User: The target is a CpXC domain-containing protein from Thermococcus sp. 21S7: MSSSFVECKILSIKVPVKCLKCGNTFEVDAWIADEQTTEIKDMGPEVQRIIEYDGECPKCGNHLYFEIYSWEYPPGFLEEIEIDHKEGIDFT
The starting antibody Fv is: VH: QVQLKESGPGLVAPSQSLSITCTVSGFSLTTSYFHWVRQPPGKGLEWLGIIWGGDPKSYDSALMSRLSISKDNSKSQVFLKMNSLQSTDTAMYYCASGTYDLGGAIQYWGQGTLVTVSA VL: DVLMTQTPLSLPVSLGDQASISCRSSQILLNIIGYGQLEWYLQKPGQSPKLLIYKASNLFSGVPDRFSGSGSGTDFTLKISGVEAEDLGVYYCFQGDKDSSTFGGGTQLEIK

Folding the sequences together gives this model.
């Protein structure tokens, strides 16, 4: 049985992306740079995450970067996403 | 340890109402959410509805006129009521839940209780 | 309401085979950042369902690593590399929304 600490906390997240230089599509392992409960509401906690990626396209070497804010509420449901910044990349 | 146990009537006559109690141990009802799910014999899982810790509820749209979910936090009990039963409501009924620790995943299931609607 | 379509309905395999089960939603599950609001469950004969995969691709604690999940948007896949006898049963995808949730119709994994 797992301890009182949650060991399945997500440290990174897979994001499907498209390189804008060569059109290659693939998944990246984006980093969860910050995570906090912003409020506890009637359906549980609202969790905000800052999700970042900084790397290169595996096909052409193009620099890829993004920073996204996400809000999960209720638990298990992605309520809102805001793309704060992106370079060289598009989502899908 | 977290446990969910359903207790229901077993056999119910058509047109009557069904009441099932889910008794919860191992965590607070106000910090969790509870699904009701049924499975007719030999068929797939059917979602019925959910009740959240702060009492918001949602129901399957086709069944919502016949369903009611409620809870008693002090008794650690969650309730399902279904009116106007027909033979097609014969199923195994489950309560199922999760805690916030896993980002909302549903990891706890009761063993289920069989309800048979028969004359 | 979201309709979840699973294919195939029945998947006969030999032990050691790779198995692949598909789940398609009638609406795009919002997933711009790549994780889905989709779960996979296994119901073994005579048992309650058990969680295998959450957020489309994350393996639940204690689940063997021969299981993997992938997909986004409307198309999701569960794969089993090297099927074992204990993997037999019915697999369900499940999608939640704050207003409603839906199970797929199920895929029975069975021995040829």
């Amino acid at each position: 049985m797992s301890s009182s600490f949650v060991e399945c906390k997500i440290l990174s997240i897979k994001v499907p992306v498209k390189c804008l230089k060569c059109g290659n599509t693939f998944e990246v392992d984006a980093w969860i740079a910050d995570e906090q409960t912003t409020e506890i509401k009637d359906m549980g906690p609202e969790v905000q995450r800052i999700i970042e990626y900084d790397g290169e396209c595996p096909k052409c070497g193009n620099h890829l970067y993004f920073e996204i804010y996400s809000w999960e509420y209720p638990p298990g449901f992605l309520e809102e996403i805001e793309i704060d910044h992106k370079e060289g990349i598009d989502f899908t | 340890q977290v446990q969910l146990k359903e207790s229901g009537p077993g056999l119910v006559a058509p047109s009557q109402s069904l009441s099932i109690t889910c008794t919860v141990s191992g965590f607070s009802l106000t910090t969790s959410y509870f699904h009701w799910v049924r499975q007719p014999p030999g068929k797939g899982l059917e979602w019925l509805g959910i009740i959240w810790g702060g009492d918001p509820k949602s129901y399957d749209s086709a069944l919502m006129s016949r369903l009611s979910i409620s809870k008693d936090n002090s008794k650690s009990q969650v309730f399902l009521k279904m009116n106007s039963l027909q033979s097609t409501d014969t199923a195994m009924y489950y309560c199922a839940s999760g805690t916030y620790d896993l980002g909302g995943a549903i990891q706890y299931w009761g063993q289920g209780t069989l309800v048979t609607v028969s004359a | 309401d979201v309709l979840m379509t699973q294919t195939p309905l029945s998947l006969p395999v030999s032990l050691g085979d790779q198995a692949s089960i598909s789940c398609r939603s009638s609406q795009i599950l919002l997933n711009i950042i790549g994780y889905g609001q989709l779960e996979w469950y296994l119901q073994k004969p005579g048992q309650s369902p058990k969680l295998l995969i959450y957020k489309a691709s994350n393996l639940f604690s204690g689940v063997p690593d021969r299981f993997s999940g992938s997909g986004s948007g409307t198309d999701f896949t569960l794969k089993i590399s090297g099927v074992e006898a204990e993997d037999l049963g019915v697999y369900y995808c499940f999608q939640g929304d704050k207003d409603s949730s839906t199970f797929g119709g199920g895929t029975q994994l069975e021995i040829k």
How does it sit?

Model: All structures and outcomes here are computed, with no experimental support. H: and L: mark the binder's heavy and light chains, numbered sequentially; unprefixed residues are the target's. Heavy-chain loops cover D42 to P45 and P74 to G76, while CDR-L1 lies against a hydrophobic patch including L78 and I81.

User: What does L:Y54->F + L:D97->W do?

Model: L:Y54 has no lasting target contact, and L:D97 grazes F77. The pair is predicted to be tolerated, and the start remains the incumbent. L:F54 meets I10 and L:W97 meets F77, without evident gain.

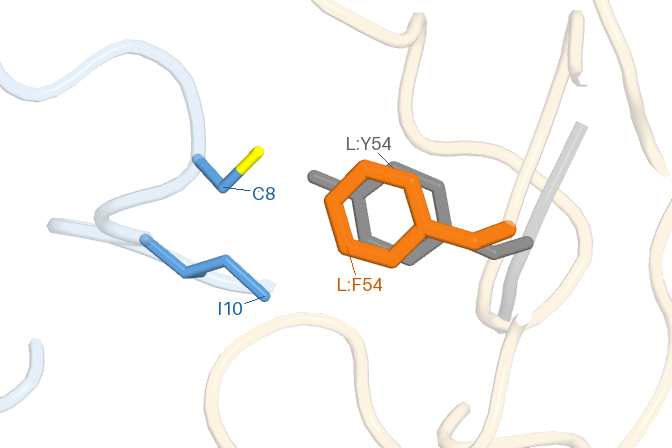
L:Y54->F near C8 and I10, with the old side chain gray, the new one orange and target residues blue. Here and below, any dashes link polar atoms that lie close in one sampled model; only those that persist from model to model count as bonds in the text.

User: And H:Y100->K?

Model: H:Y100 rests against G44, P45 and P75. The replacement is predicted to impair binding. No reliable pose emerges; a flexible, charged lysine probably cannot replace a flat ring between prolines.

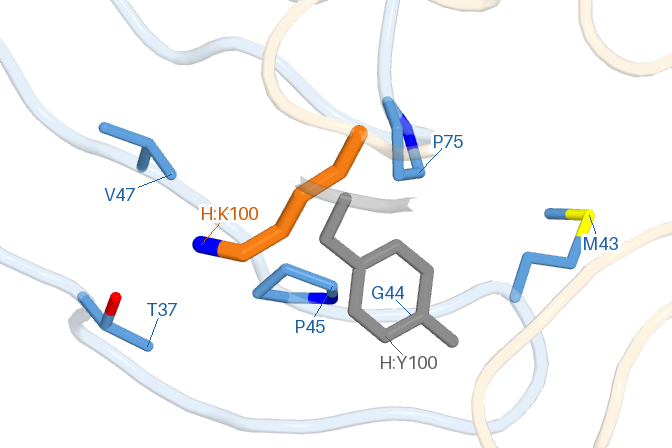
H:Y100->K laid onto the earlier pose, with M43, G44, P45 and P75.

User: What about L:Y35->Q?

Model: L:Y35 leans on I13 and L78. Glutamine is superior by the score and joins the incumbent. It keeps both contacts, and L:Q37 gains a backbone hydrogen bond with G76. L:I33 trades I13 for V15 and F91, so the slimmer side chain may let the loop resettle.

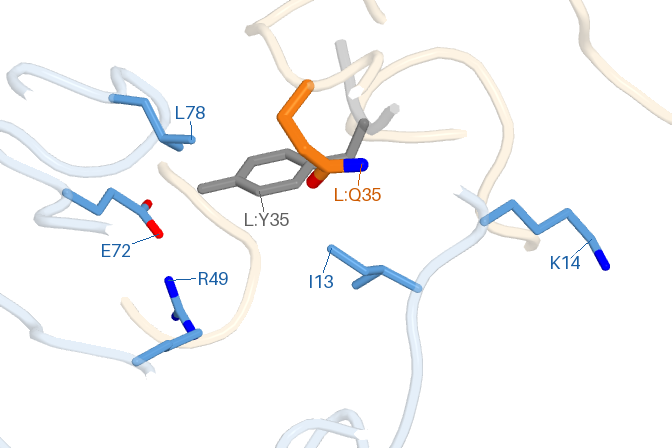
L:Y35->Q beside I13, K14 and L78.

User: How does H:G53->P + H:G103->D fare?

Model: H:G53 brushes D42, and H:G103 bonds backbone to backbone with G76. The calculation disfavors the pair. H:P53 reaches M43, and H:D103 keeps the G76 bond and adds a salt bridge to R49, but lies near the like-charged E72. That repulsion may contribute, as may losing the H:W52 contact with P75 and the L:Q37 bond.

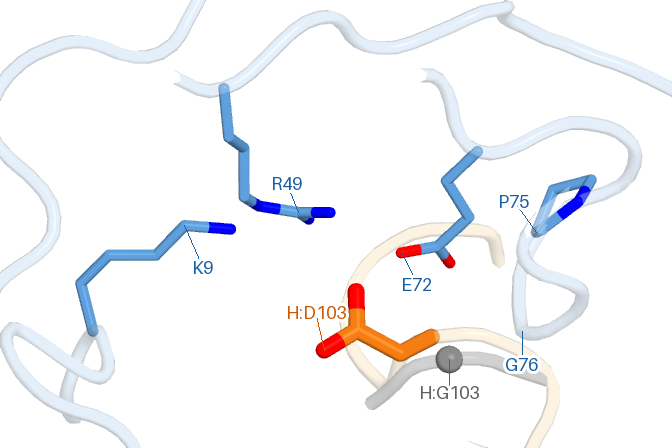
H:G103->D with R49, E72 and G76.

User: What about H:G104->P + L:Q35->Y?

Model: H:G104 lightly touches P75 and G76; L:Q35 contacts I13 and L78. This trial is predicted to be damaging. Its pose is uncertain. Tyrosine undoes the earlier gain, and proline may also constrain CDR-H3.

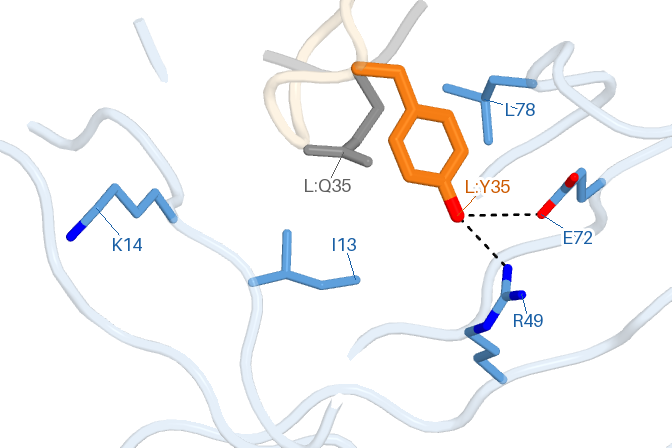
L:Q35->Y near I13 and L78.

User: And H:T30->F + H:G54->Y?

Model: H:T30 makes no steady contact, while H:G54 shares a backbone hydrogen bond with D42. The variant is inferior by the score. H:F30 finds no partner, and H:Y54 keeps the bond while lying against D42. The contacts do not explain the decline.

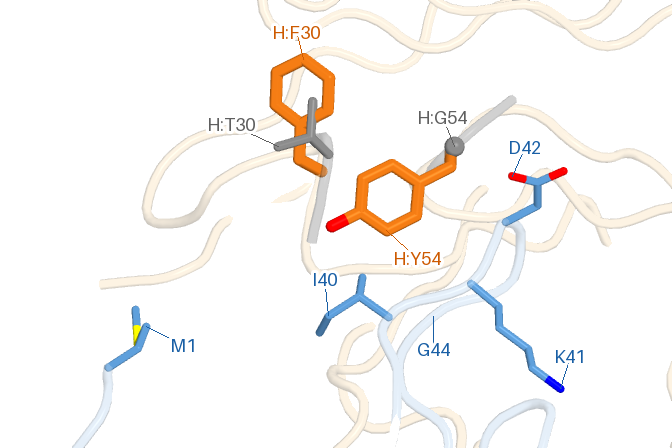
H:G54->Y and H:T30->F, with K41, D42 and G44.

User: What happens with H:G54->K + L:N31->F?

Model: H:G54 has its D42 bond, and L:N31 touches I81. Together the replacements are predicted to impair binding severely. No dependable pose results. Both variants lacking H:G54 lose ground, perhaps because this turn needs glycine's flexibility, but neither isolates it.

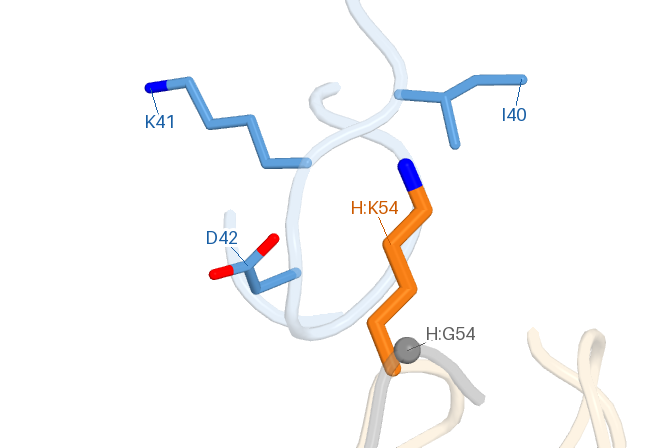
H:G54->K beside I40, K41 and D42.

User: And L:Q35->Y + L:G96->S?

Model: L:Q35 sits against I13 and L78; L:G96 has no regular partner. This combination is disfavored by the calculation. L:S96 adds no contact. L:Y35 hydrogen-bonds to R49 and E72, but the L:K55 salt bridge to E72 and the L:Q37 bond to G76 disappear, suggesting that the ring disturbs its neighbors.

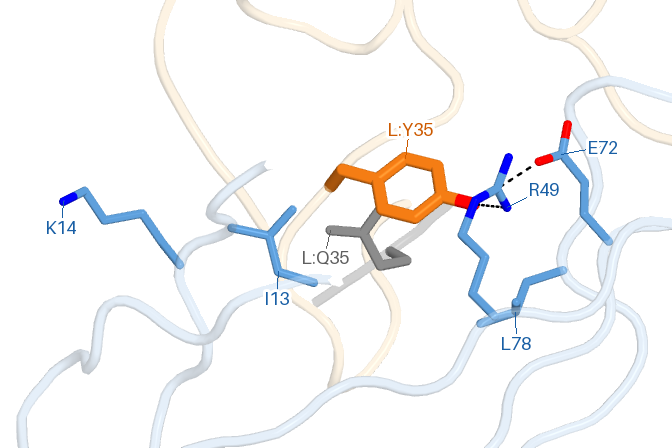
L:Q35->Y with I13, R49, E72 and L78.

User: What does H:P56->D + L:G96->P do?

Model: H:P56 lies against D42 and M43, and L:G96 has no steady contact. The pair is predicted to be strongly advantageous and is carried forward. H:D56 keeps both contacts and adds a backbone hydrogen bond with D42, while L:P96 skims F77. The pose shifts, bringing H:Y33 onto P75 and H:Y100 onto V47. Removing proline frees a backbone NH, and adding one may stiffen CDR-L3, but the credit cannot be divided.

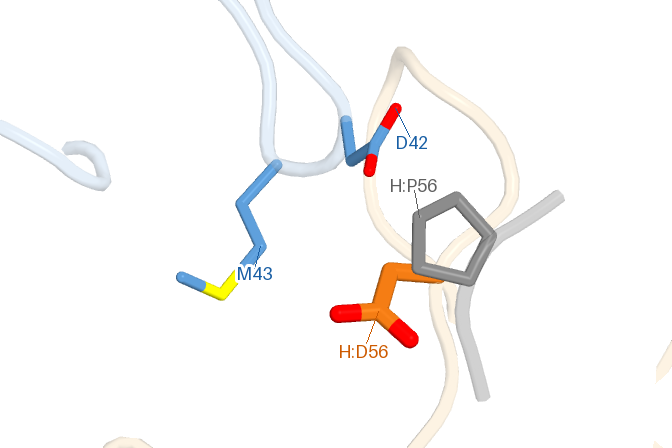
H:P56->D against D42 and M43.

User: How about H:Y100->M + L:G34->I?

Model: H:Y100 now contacts P45, V47 and P75; L:G34 just reaches P16 and T92. The variant is far inferior by the score. It docks differently, with H:M100 on M43 and P75, and L:I34 on I51, L78 and I81. Losing the ring or enlarging the glycine could each unseat the earlier arrangement.

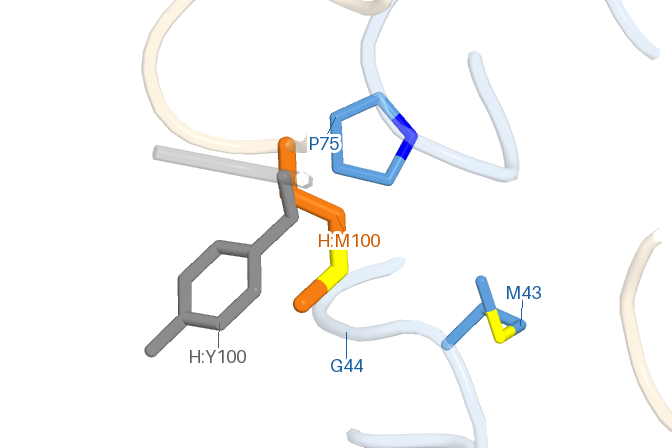
H:Y100->M with M43, G44 and P75, the old binder laid onto the new pose.

User: And H:Y100->S + L:G34->S?

Model: The same tyrosine contacts and faint glycine contacts are at stake. The calculation heavily disfavors this trial. No trustworthy pose is found. Serine is probably too small to span P45, V47 and P75, though L:S34 may share responsibility.

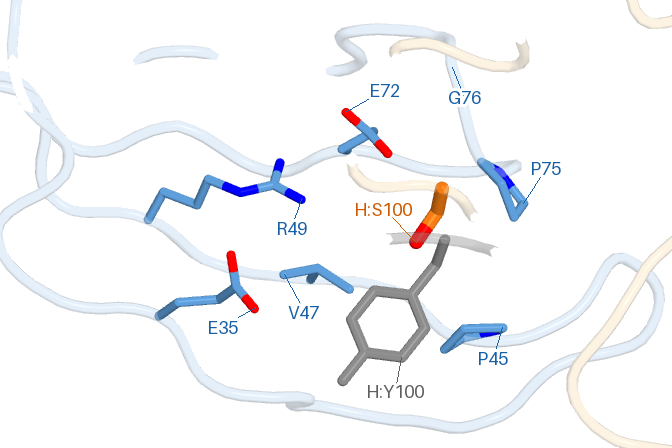
H:Y100->S laid onto the earlier pose, with P45, V47 and P75.

User: What about L:I32->F + L:Q35->Y?

Model: L:I32 nestles against L78, E80 and I81, and L:Q35 now hydrogen-bonds to the K14 backbone. The pair is predicted to be very damaging. The model cannot place the binder confidently; two added rings may crowd CDR-L1 and cost that bond.

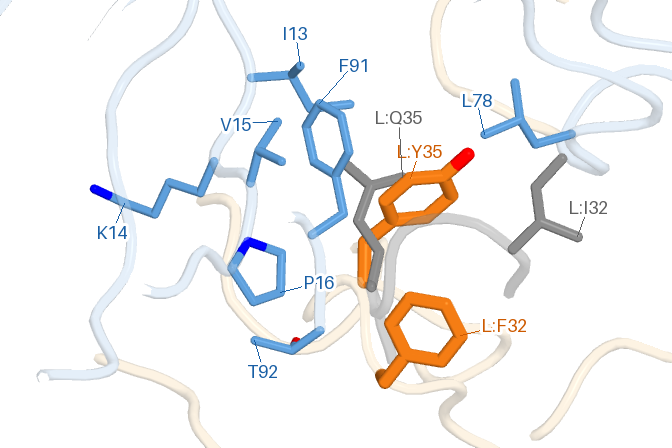
L:I32->F and L:Q35->Y laid onto the earlier pose, with I13, K14 and L78.

User: And L:Q37->N + L:P96->S?

Model: L:Q37 hydrogen-bonds to the G76 backbone, and L:P96 grazes F77. By the score, the variant is much inferior. Its placement is unresolved. The shorter asparagine may fall short of G76, and serine gives up proline's rigidity.

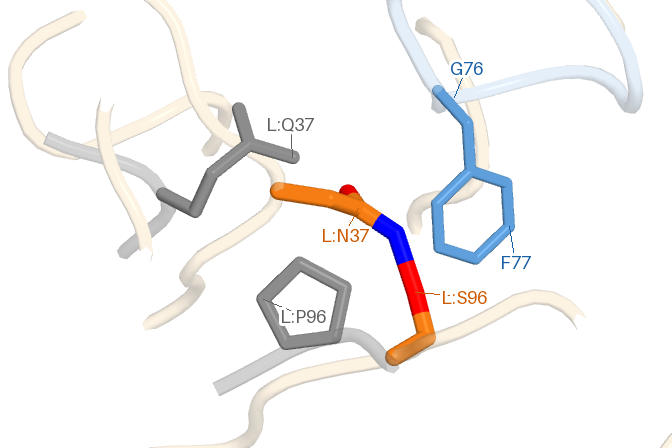
L:Q37->N and L:P96->S beside G76 and F77.

User: What does H:D101->F + L:I33->L do?

Model: H:D101 forms a salt bridge with K9 but sits near the like-charged E35; L:I33 touches V15, L78 and I81. The pair is predicted to improve binding and becomes the incumbent. H:F101 lies along E7 and K9, L:L33 contacts V15, I68, L78 and F91, and H:Y100 gains a hydrogen bond to R49 involving backbone. Relieved repulsion or a better hydrophobic fit could be responsible.

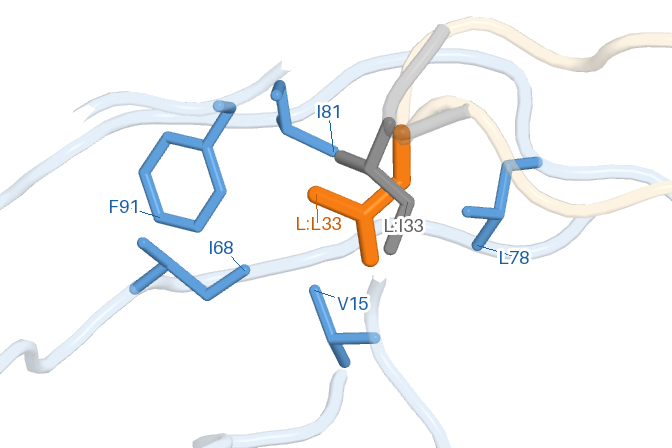
L:I33->L among V15, I68, L78, I81 and F91.

User: And H:T99->I?

Model: H:T99 touches E7 and hydrogen-bonds to it. Isoleucine is predicted to be tolerated, and the incumbent stands. H:I99 has no steady contact, and the H:Y100 bond to R49 and H:F101 contact with E7 also vanish, suggesting these are dispensable.

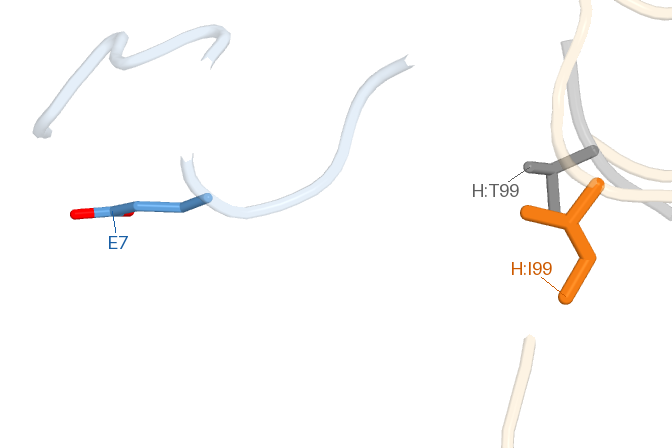
H:T99->I next to E7.

User: Which design is best overall?

Model: The one carrying L:Y35->Q + H:P56->D + L:G96->P + H:D101->F + L:I33->L. It is far superior to the start by the score, with a confidently predicted interface: VH: QVQLKESGPGLVAPSQSLSITCTVSGFSLTTSYFHWVRQPPGKGLEWLGIIWGGDDKSYDSALMSRLSISKDNSKSQVFLKMNSLQSTDTAMYYCASGTYFLGGAIQYWGQGTLVTVSA VL: DVLMTQTPLSLPVSLGDQASISCRSSQILLNILGQGQLEWYLQKPGQSPKLLIYKASNLFSGVPDRFSGSGSGTDFTLKISGVEAEDLGVYYCFQPDKDSSTFGGGTQLEIK

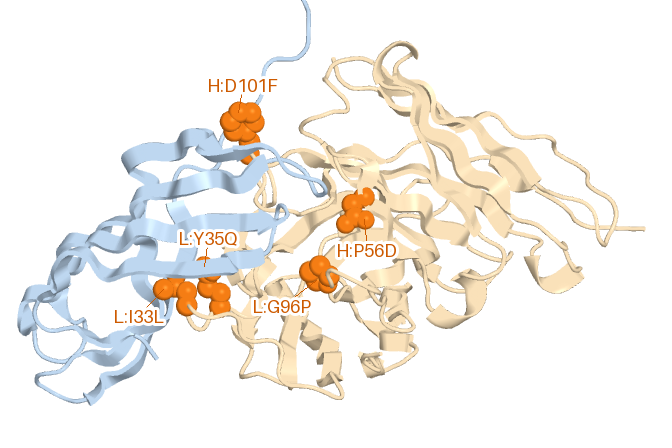
The final complex, with the target pale blue, the binder pale orange and side chains that differ from the start as orange spheres.

User: What does this target want from a binder?

Model: The predictions favor aromatic cover around P75 from H:Y33, H:W52 and H:Y100, and aliphatic side chains at L:32 and L:33 for the patch around L78. They favor hydrogen bonds to the target's backbone: H:G54, H:D55 and H:D56 to D42, L:Q35 to K14, and L:Q37 and L:K55 to G76. H:D56, L:P96, H:F101 and L:L33 are supported only as parts of pairs.

The clearest things to avoid are lysine at H:100 and tyrosine at L:35. Paired trials also caution against other replacements of H:Y100, shortening L:Q37, adding rings to CDR-L1, placing an acid near E72, and replacing the glycines at H:53, H:54, H:103, H:104 or L:34.